Student: The target is a FAS1 domain-containing protein from Methylophilaceae, and its site spans a helix and the neighbouring loops and strand. The binder is a helical, 74-residue minibinder.

Target sequence: MKHKVVFAALLAAMGLSTSAFADNLLEVMDTDGGFKTMLAAIKKAGLEDQFKSAGPMTVFAPTDFAFQAMPKDKLDKLMNDKEALKKVLLLHVINAKVTKADVDAGKVKTMEGENVSLSVNEGIKIDNVPVVGQGINADNGVIHAMTAVLLPKS

Starting binder: MSELEKELEKLDNAEEIMEFIDENFDKFMDEYGSLEAIGELFMKEAKAKGEDDKLQEGLNRLAELYNKWLRKRQ

Computed backbone of the complex, before any changes:
């Protein structure tokens, strides 16, 4: 407790208060608290460095209750198959900011290699899955919470 | 147990549960304070009725209700 307070005060004194709050995608997900399963999956897949890399990135992150709504046997299989898990996780990542041109095209290419559809008519939907609330900014990207886990079509 | 939760227990299926949440969404937000809490409650009640196959559809609809609720407050 005392050491955390001293550290934060030192950063503020050096003029780093705004950069001390500019967290990467992993830190933002951890601070939020609603992405525990996503964070565990990223670690199991060995993809932590990807989510710390220089951006900009757009992450469509399933919430914890999105994972809880999956059939238990499918979730257990996914979490225990590192190659499948990596593929699924990269399907949720765009290695760019999503632009108006992407929205107008109705699709964007993921880091997994497949396209996902984009719709903004009555809220943002990715492959017809609603995005929840506003985007959550990180220093290397933005997180959009989702109510479902996207799965590869192939 | 809240009055909202008592009403949910009386309902017969996931569709009735979701319609009740839809009709009373402001009250659910006032009582539970987050989409996560409402989602957990929906999943609990739908599972109790043996309708695990309706969970994903229901969460998607809850997200749409939540986004609509947010837009009204902006």
């Amino acid at each position: 407790m005392k050491h955390k307070v001293v550290f934060a005060a030192l950063l503020a004194a050096m003029g780093l208060s705004t950069s001390a709050f500019a967290d990467n995608l992993l830190e933002v997900m951890d601070t939020d608290g609603g992405f525990k399963t996503m964070l565990a999956a990223i670690k199991k897949a060995g993809l932590e460095d990807q989510f710390k890399s220089a951006g900009p990135m757009t992450v469509f992150a399933p919430t914890d209750f999105a994972f809880q709504a999956m059939p238990k046997d499918k979730l257990d299989k996914l979490m225990n198959d590192k190659e499948a898990l990596k593929k699924v996780l990269l399907l949720h990542v765009i290695n760019a900011k999503v632009t108006k041109a992407d929205v107008d095209a109705g699709k964007v290419k993921t880091m997994e290699g497949e396209n996902v559809s984009l719709s903004v008519n009555e809220g943002i939907k990715i492959d017809n899955v609603p995005v929840v609330g506003q985007g959550i900014n990180a220093d290397n990207g933005v997180i959009h919470a989702m109510t479902a886990v996207l799965l590869p079509k192939s | 147990m809240s009055e909202l939760e008592k009403e949910l227990e009386k309902l017969d299926n996931a569709e009735e549960i979701m319609e009740f949440i839809d009709e009373n969404f402001d009250k659910f937000m006032d009582e539970y304070g987050s989409l996560e809490a409402i989602g957990e409650l929906f999943m609990k009640e739908a599972k109790a009725k043996g309708e695990d196959d309706k969970l994903q559809e229901g969460l998607n609809r809850l997200a749409e209700l939540y986004n609509k609720w947010l837009r009204k407050r902006q």

How do they meet?

Tutor: The complexes are models, and every binding outcome is predicted from them rather than measured. The binder uses helices 3 and 4. Its Glu36, Met43 and Leu59 gather around target Phe65, while its Leu35 and Tyr66 rest on target Val132. Along helix 4, Gln56, Asn60 and Asn67 make hydrogen bonds to target loops, and Glu64 forms a salt bridge with target Lys125.

Student: What does Met43Ala do, in binder helix 3?

Tutor: It is predicted to be deleterious. Methionine lies against target Phe65 and Gln68, whereas alanine makes no lasting contact, probably because it is too short. The starting design remains the current lead.

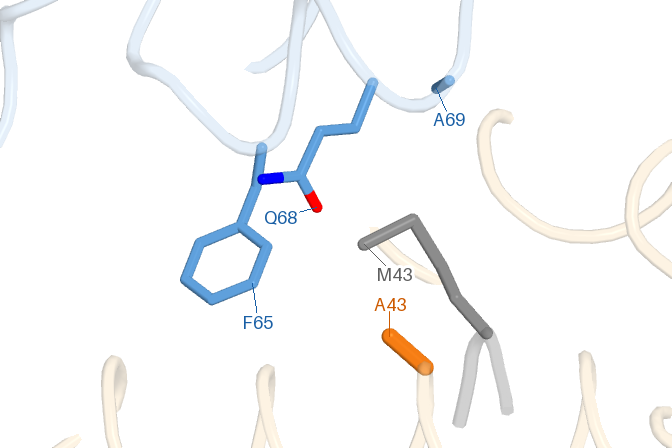
Met43Ala, with the old side chain in gray, the new one in orange, and target Phe65, Gln68 and Ala69 in blue. In every panel, a dashed line is a polar contact in that particular model; the discussion ignores those that don't recur across predictions.

Student: And Tyr66Asp, in helix 4?

Tutor: This mutant ranks far lower. Tyrosine covers target Val132, but with aspartate the binder cannot be placed reliably. A small, charged group is presumably a poor partner for that nonpolar surface.

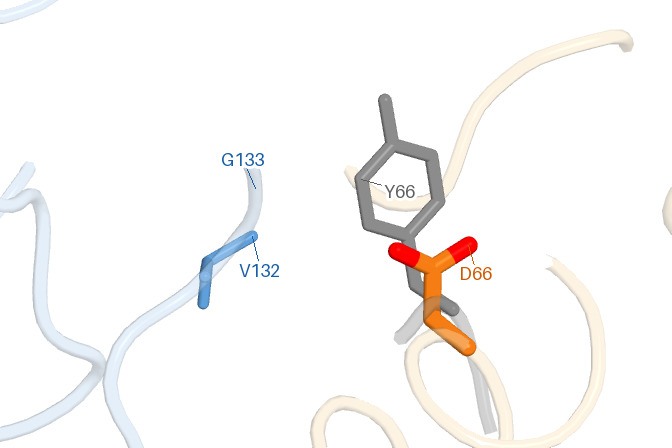
Tyr66Asp beside target Val132 and Gly133.

Student: What about Gln56Leu, in the same helix?

Tutor: It is predicted to be damaging. Glutamine touches target Ala148 and hydrogen-bonds to the backbone of Thr147. Leucine keeps the first contact and adds target Ala69, but cannot form the bond, and the extra packing apparently does not compensate.

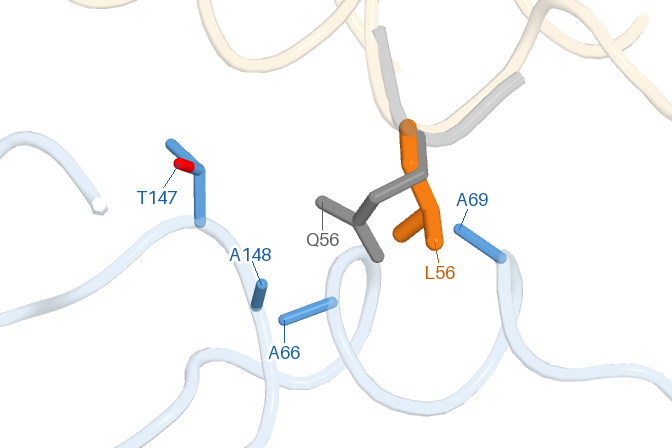
Gln56Leu among target Ala66, Ala69, Thr147 and Ala148.

Student: How does Gln74Ser fare, at the binder's C terminus?

Tutor: The substitution is predicted to be neutral. Glutamine only grazes target Gln134, so little seems lost when serine gives up that contact. Neutral substitutions are not carried forward.

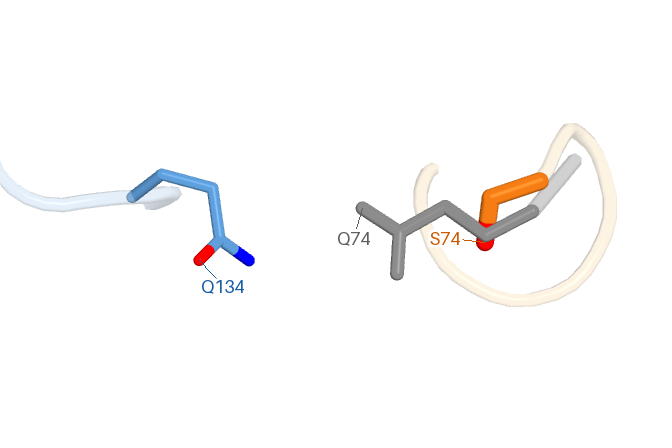
Gln74Ser near target Gln134.

Student: Suppose helix 4 carries Asn67Gln?

Tutor: That is predicted to be strongly deleterious. Asparagine hydrogen-bonds to the backbone of target Val131 and Gly133, while the mutant has no dependable binding geometry. Glutamine offers the same amide one carbon farther out, which suggests that exact reach matters.

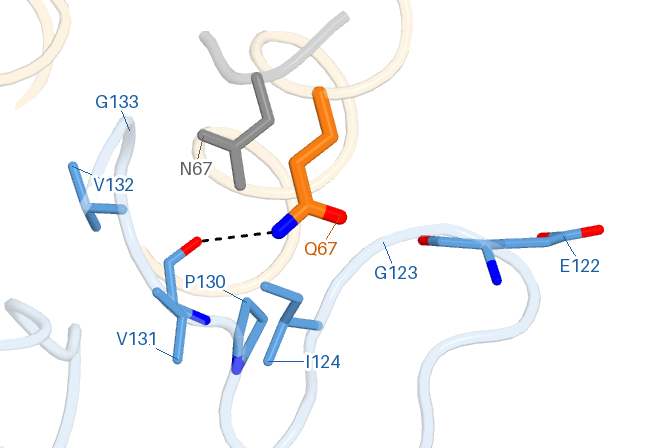
Asn67Gln with the surrounding target residues, including Pro130, Val131, Val132 and Gly133.

Student: And Ser2Asp, near the binder's N terminus?

Tutor: It ranks about level with the current lead. Neither residue engages the target, so the added charge probably has little to act on.

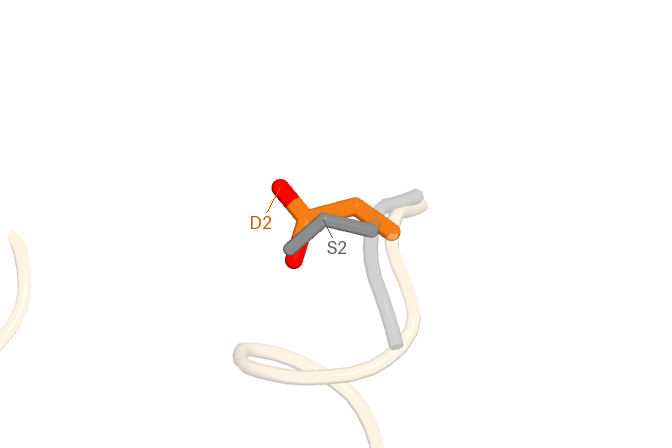
Ser2Asp, with no target residue close enough to draw.

Student: Back in helix 4, what does Gln56Ser do?

Tutor: The mutant ranks lower. Serine merely brushes target Ala69, losing both the Thr147 bond and the Ala148 contact. Taken with leucine, this suggests that the position needs length and a polar tip together.

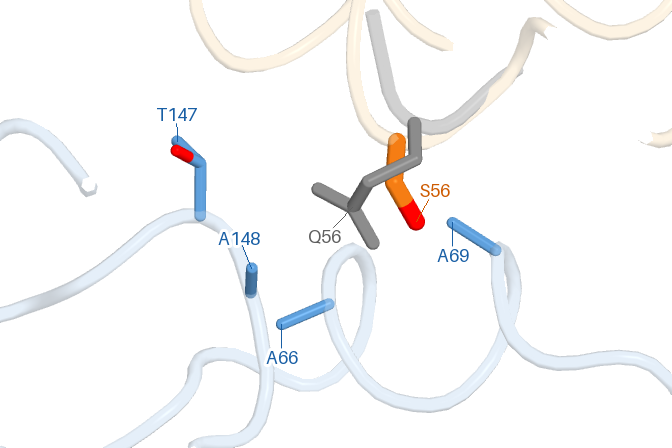
Gln56Ser with target Ala66, Ala69, Thr147 and Ala148.

Student: What about Leu59Met, a turn along?

Tutor: It is predicted to be deleterious. Both side chains sit against target Phe65, so the contacts do not explain the difference.

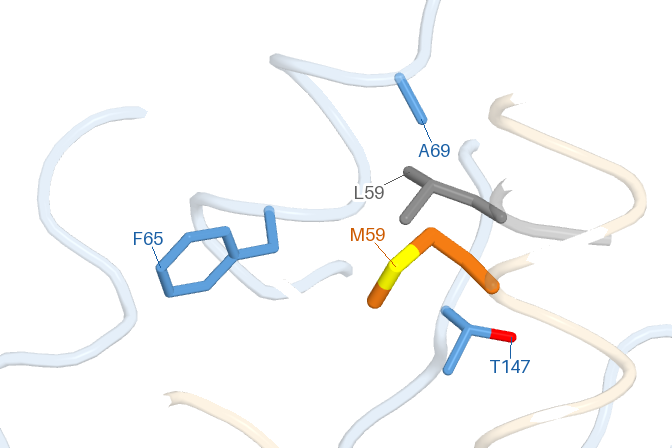
Leu59Met near target Phe65, Ala69 and Thr147.

Student: How does Asn67Gly compare?

Tutor: It ranks far below the current lead. Glycine removes the amide that bonds to target Val131 and Gly133, and the binder's placement becomes uncertain. Glycine may also loosen the helix, but the glutamine result points to asparagine's particular fit as the shared cause.

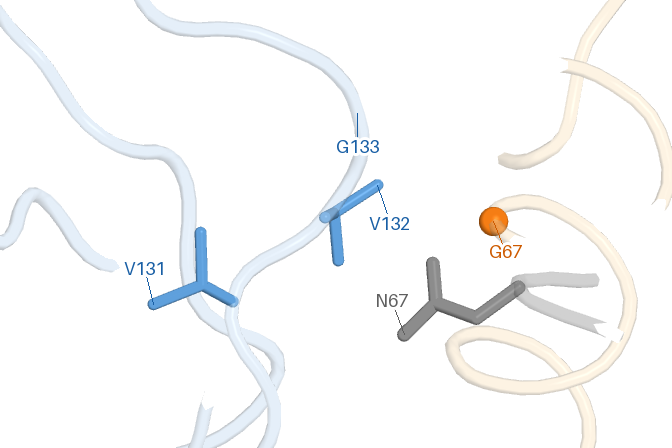
Asn67Gly opposite target Val131, Val132 and Gly133.

Student: And Asn60Ser, also in helix 4?

Tutor: It is predicted to be tolerated, without a gain. Like asparagine, serine touches target Pro130 and hydrogen-bonds to Thr147. Binder Gln56 loses its own bond to the Thr147 backbone, so that bond alone may not explain glutamine's value.

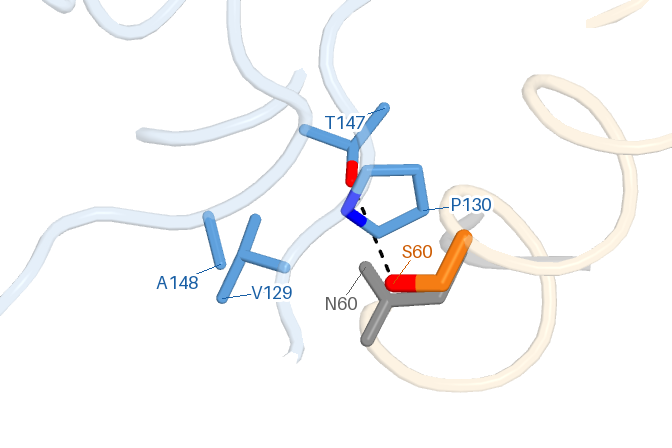
Asn60Ser beside target Val129, Pro130, Thr147 and Ala148.

Student: What happens with Asn60Leu?

Tutor: This one is predicted to be damaging. Leucine meets target Val129 instead of Pro130 and cannot bond to Thr147. Binder Gln56 also loses its hold on target Thr147 and Ala148. A compact, polar side chain seems to suit position 60 better.

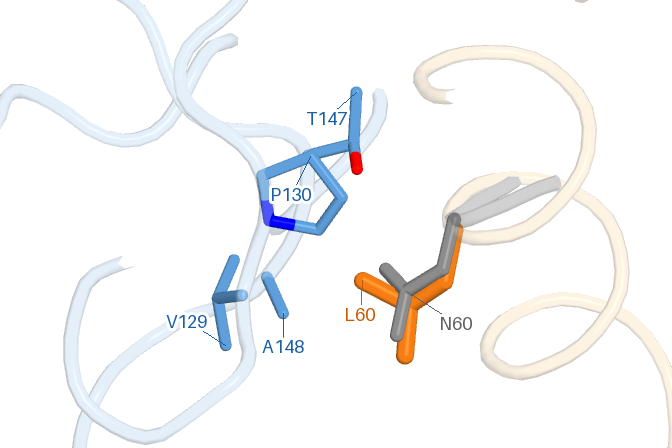
Asn60Leu beside target Val129, Pro130, Thr147 and Ala148.

Student: Returning to helix 3, what about Met43Ile?

Tutor: It is predicted to be beneficial, and the mutant becomes the current lead. Isoleucine stays against target Phe65 but gives up Gln68, and binder Glu64 stops touching target Pro130. Those losses do not explain the gain. Perhaps isoleucine supplies the nonpolar bulk that alanine lacks, with less flexibility than methionine.

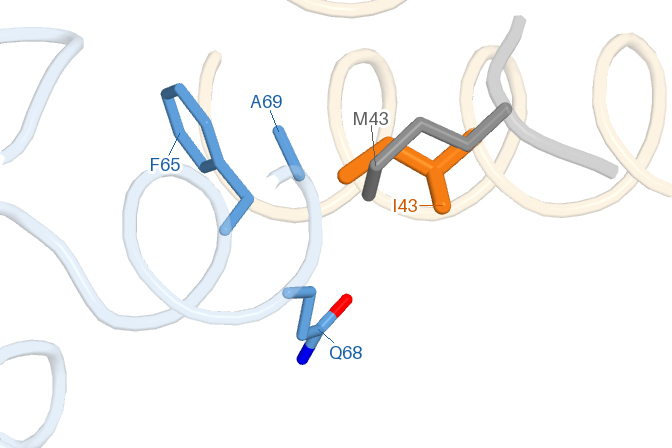
Met43Ile with target Phe65, Gln68 and Ala69.

Student: With Ile43 in place, what does Glu40His do in that helix?

Tutor: The prediction is neutral, so Glu40 stays. Glutamate only skims target Gln68, whereas histidine hydrogen-bonds to it and lies against Asp64, Phe65 and Gln68. Binder Ile43 also reaches target Ala69. Why this brings no benefit is unclear, but added contacts evidently need not improve a design.

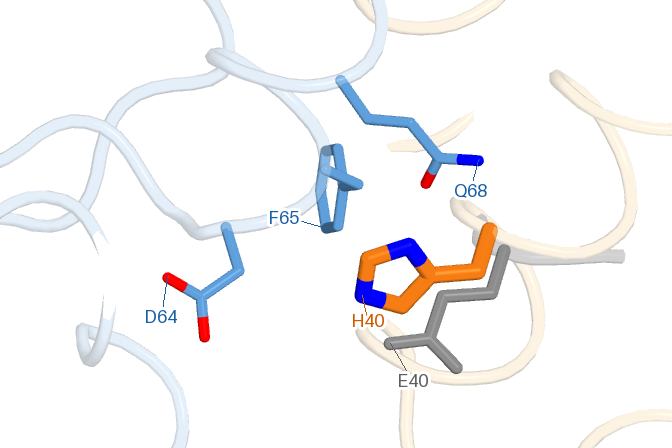
Glu40His facing target Asp64, Phe65 and Gln68.

Student: And Arg73Asn, at the end of helix 4?

Tutor: It ranks about the same. Neither side chain has a persistent partner on the target, which fits that indifference.

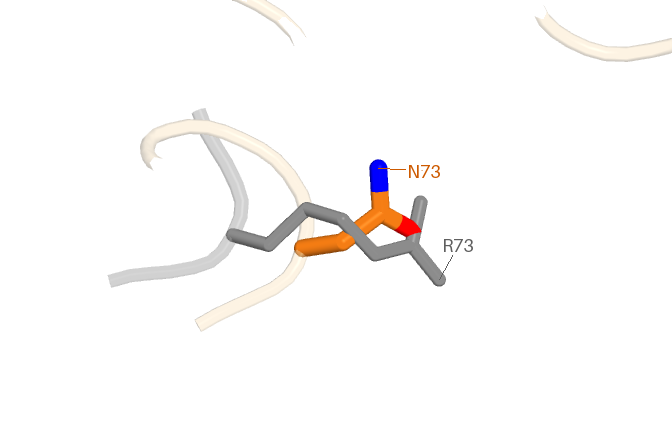
Arg73Asn, with no target residue near enough to show.

Student: What about Gln74Thr, next door?

Tutor: It is predicted to be tolerated, leaving the current lead unchanged. As with serine, the faint contact with target Gln134 disappears at no apparent cost.

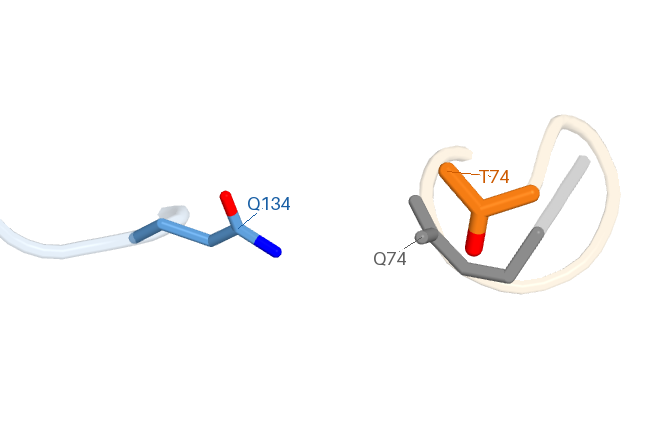
Gln74Thr near target Gln134.

Student: How does Lys47Arg fare, in helix 3?

Tutor: It is predicted to be advantageous and joins Ile43 in the current lead. Lysine hardly reaches target Gln68, but arginine hydrogen-bonds to the backbone of Gln68 and Met70. Binder Ile43 also gains contact with target Ala69. The charge is unchanged, so the benefit probably comes from arginine's longer reach and its broad guanidinium group, which can bridge backbone carbonyls.

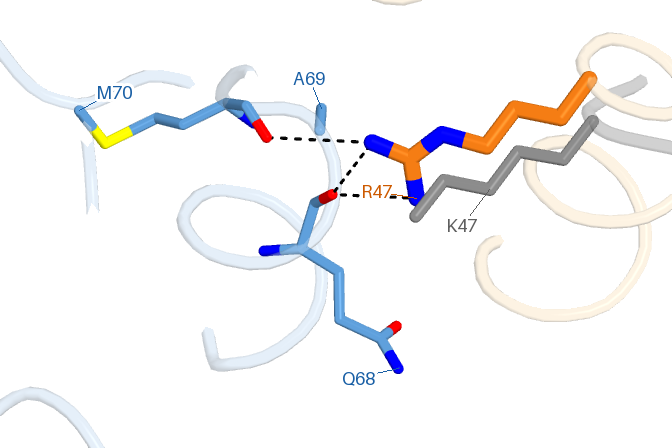
Lys47Arg alongside target Gln68, Ala69 and Met70.

Student: And Gly39Ala, earlier in that helix?

Tutor: This mutant ranks higher and becomes the current lead. Glycine has no stable contact with the target, whereas alanine's methyl group meets Phe65. It likely fills a small gap beside the ring, and may also steady the helix.

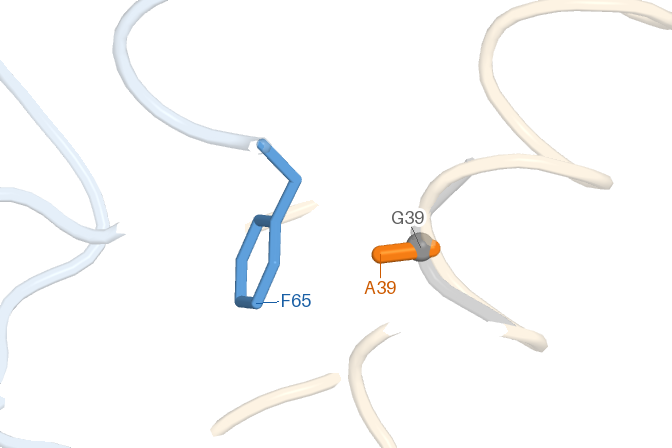
Gly39Ala beside target Phe65.

Student: Which design is best overall?

Tutor: The one combining Gly39Ala, Met43Ile and Lys47Arg. It ranks far higher than the starting design, and its interface is predicted with confidence.

Final binder: MSELEKELEKLDNAEEIMEFIDENFDKFMDEYGSLEAIAELFIKEARAKGEDDKLQEGLNRLAELYNKWLRKRQ

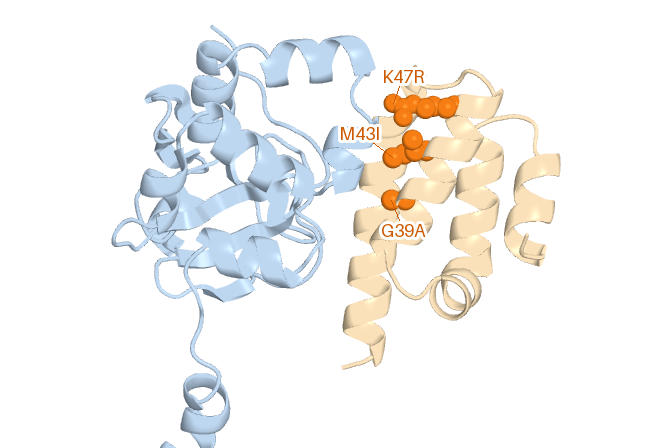
The final complex, with the target in pale blue, the binder in pale orange, and the side chains from Gly39Ala, Met43Ile and Lys47Arg as orange spheres.

Student: So what does this target want from a binder?

Tutor: The predictions favor a close, mostly nonpolar fit around target Phe65, with a small alanine at binder position 39, isoleucine at 43 and leucine at 59. Binder Leu35 and the aromatic Tyr66 cover target Val132 nearby.

Around that patch, they favor polar side chains of the right length. Binder Arg47 bonds to the backbone of target Gln68 and Met70, and binder Asn67 to that of target Val131 and Gly133. Target Thr147 is served by glutamine at binder position 56 and a compact polar residue, asparagine or serine, at 60.

They argue most strongly against lengthening or removing the Asn67 side chain, or putting aspartate at 66. They also disfavor alanine at 43, methionine at 59, serine at 56, and leucine at 56 or 60. The substitutions near the binder's ends make little predicted difference, so attention belongs on the faces of helices 3 and 4 that meet the target.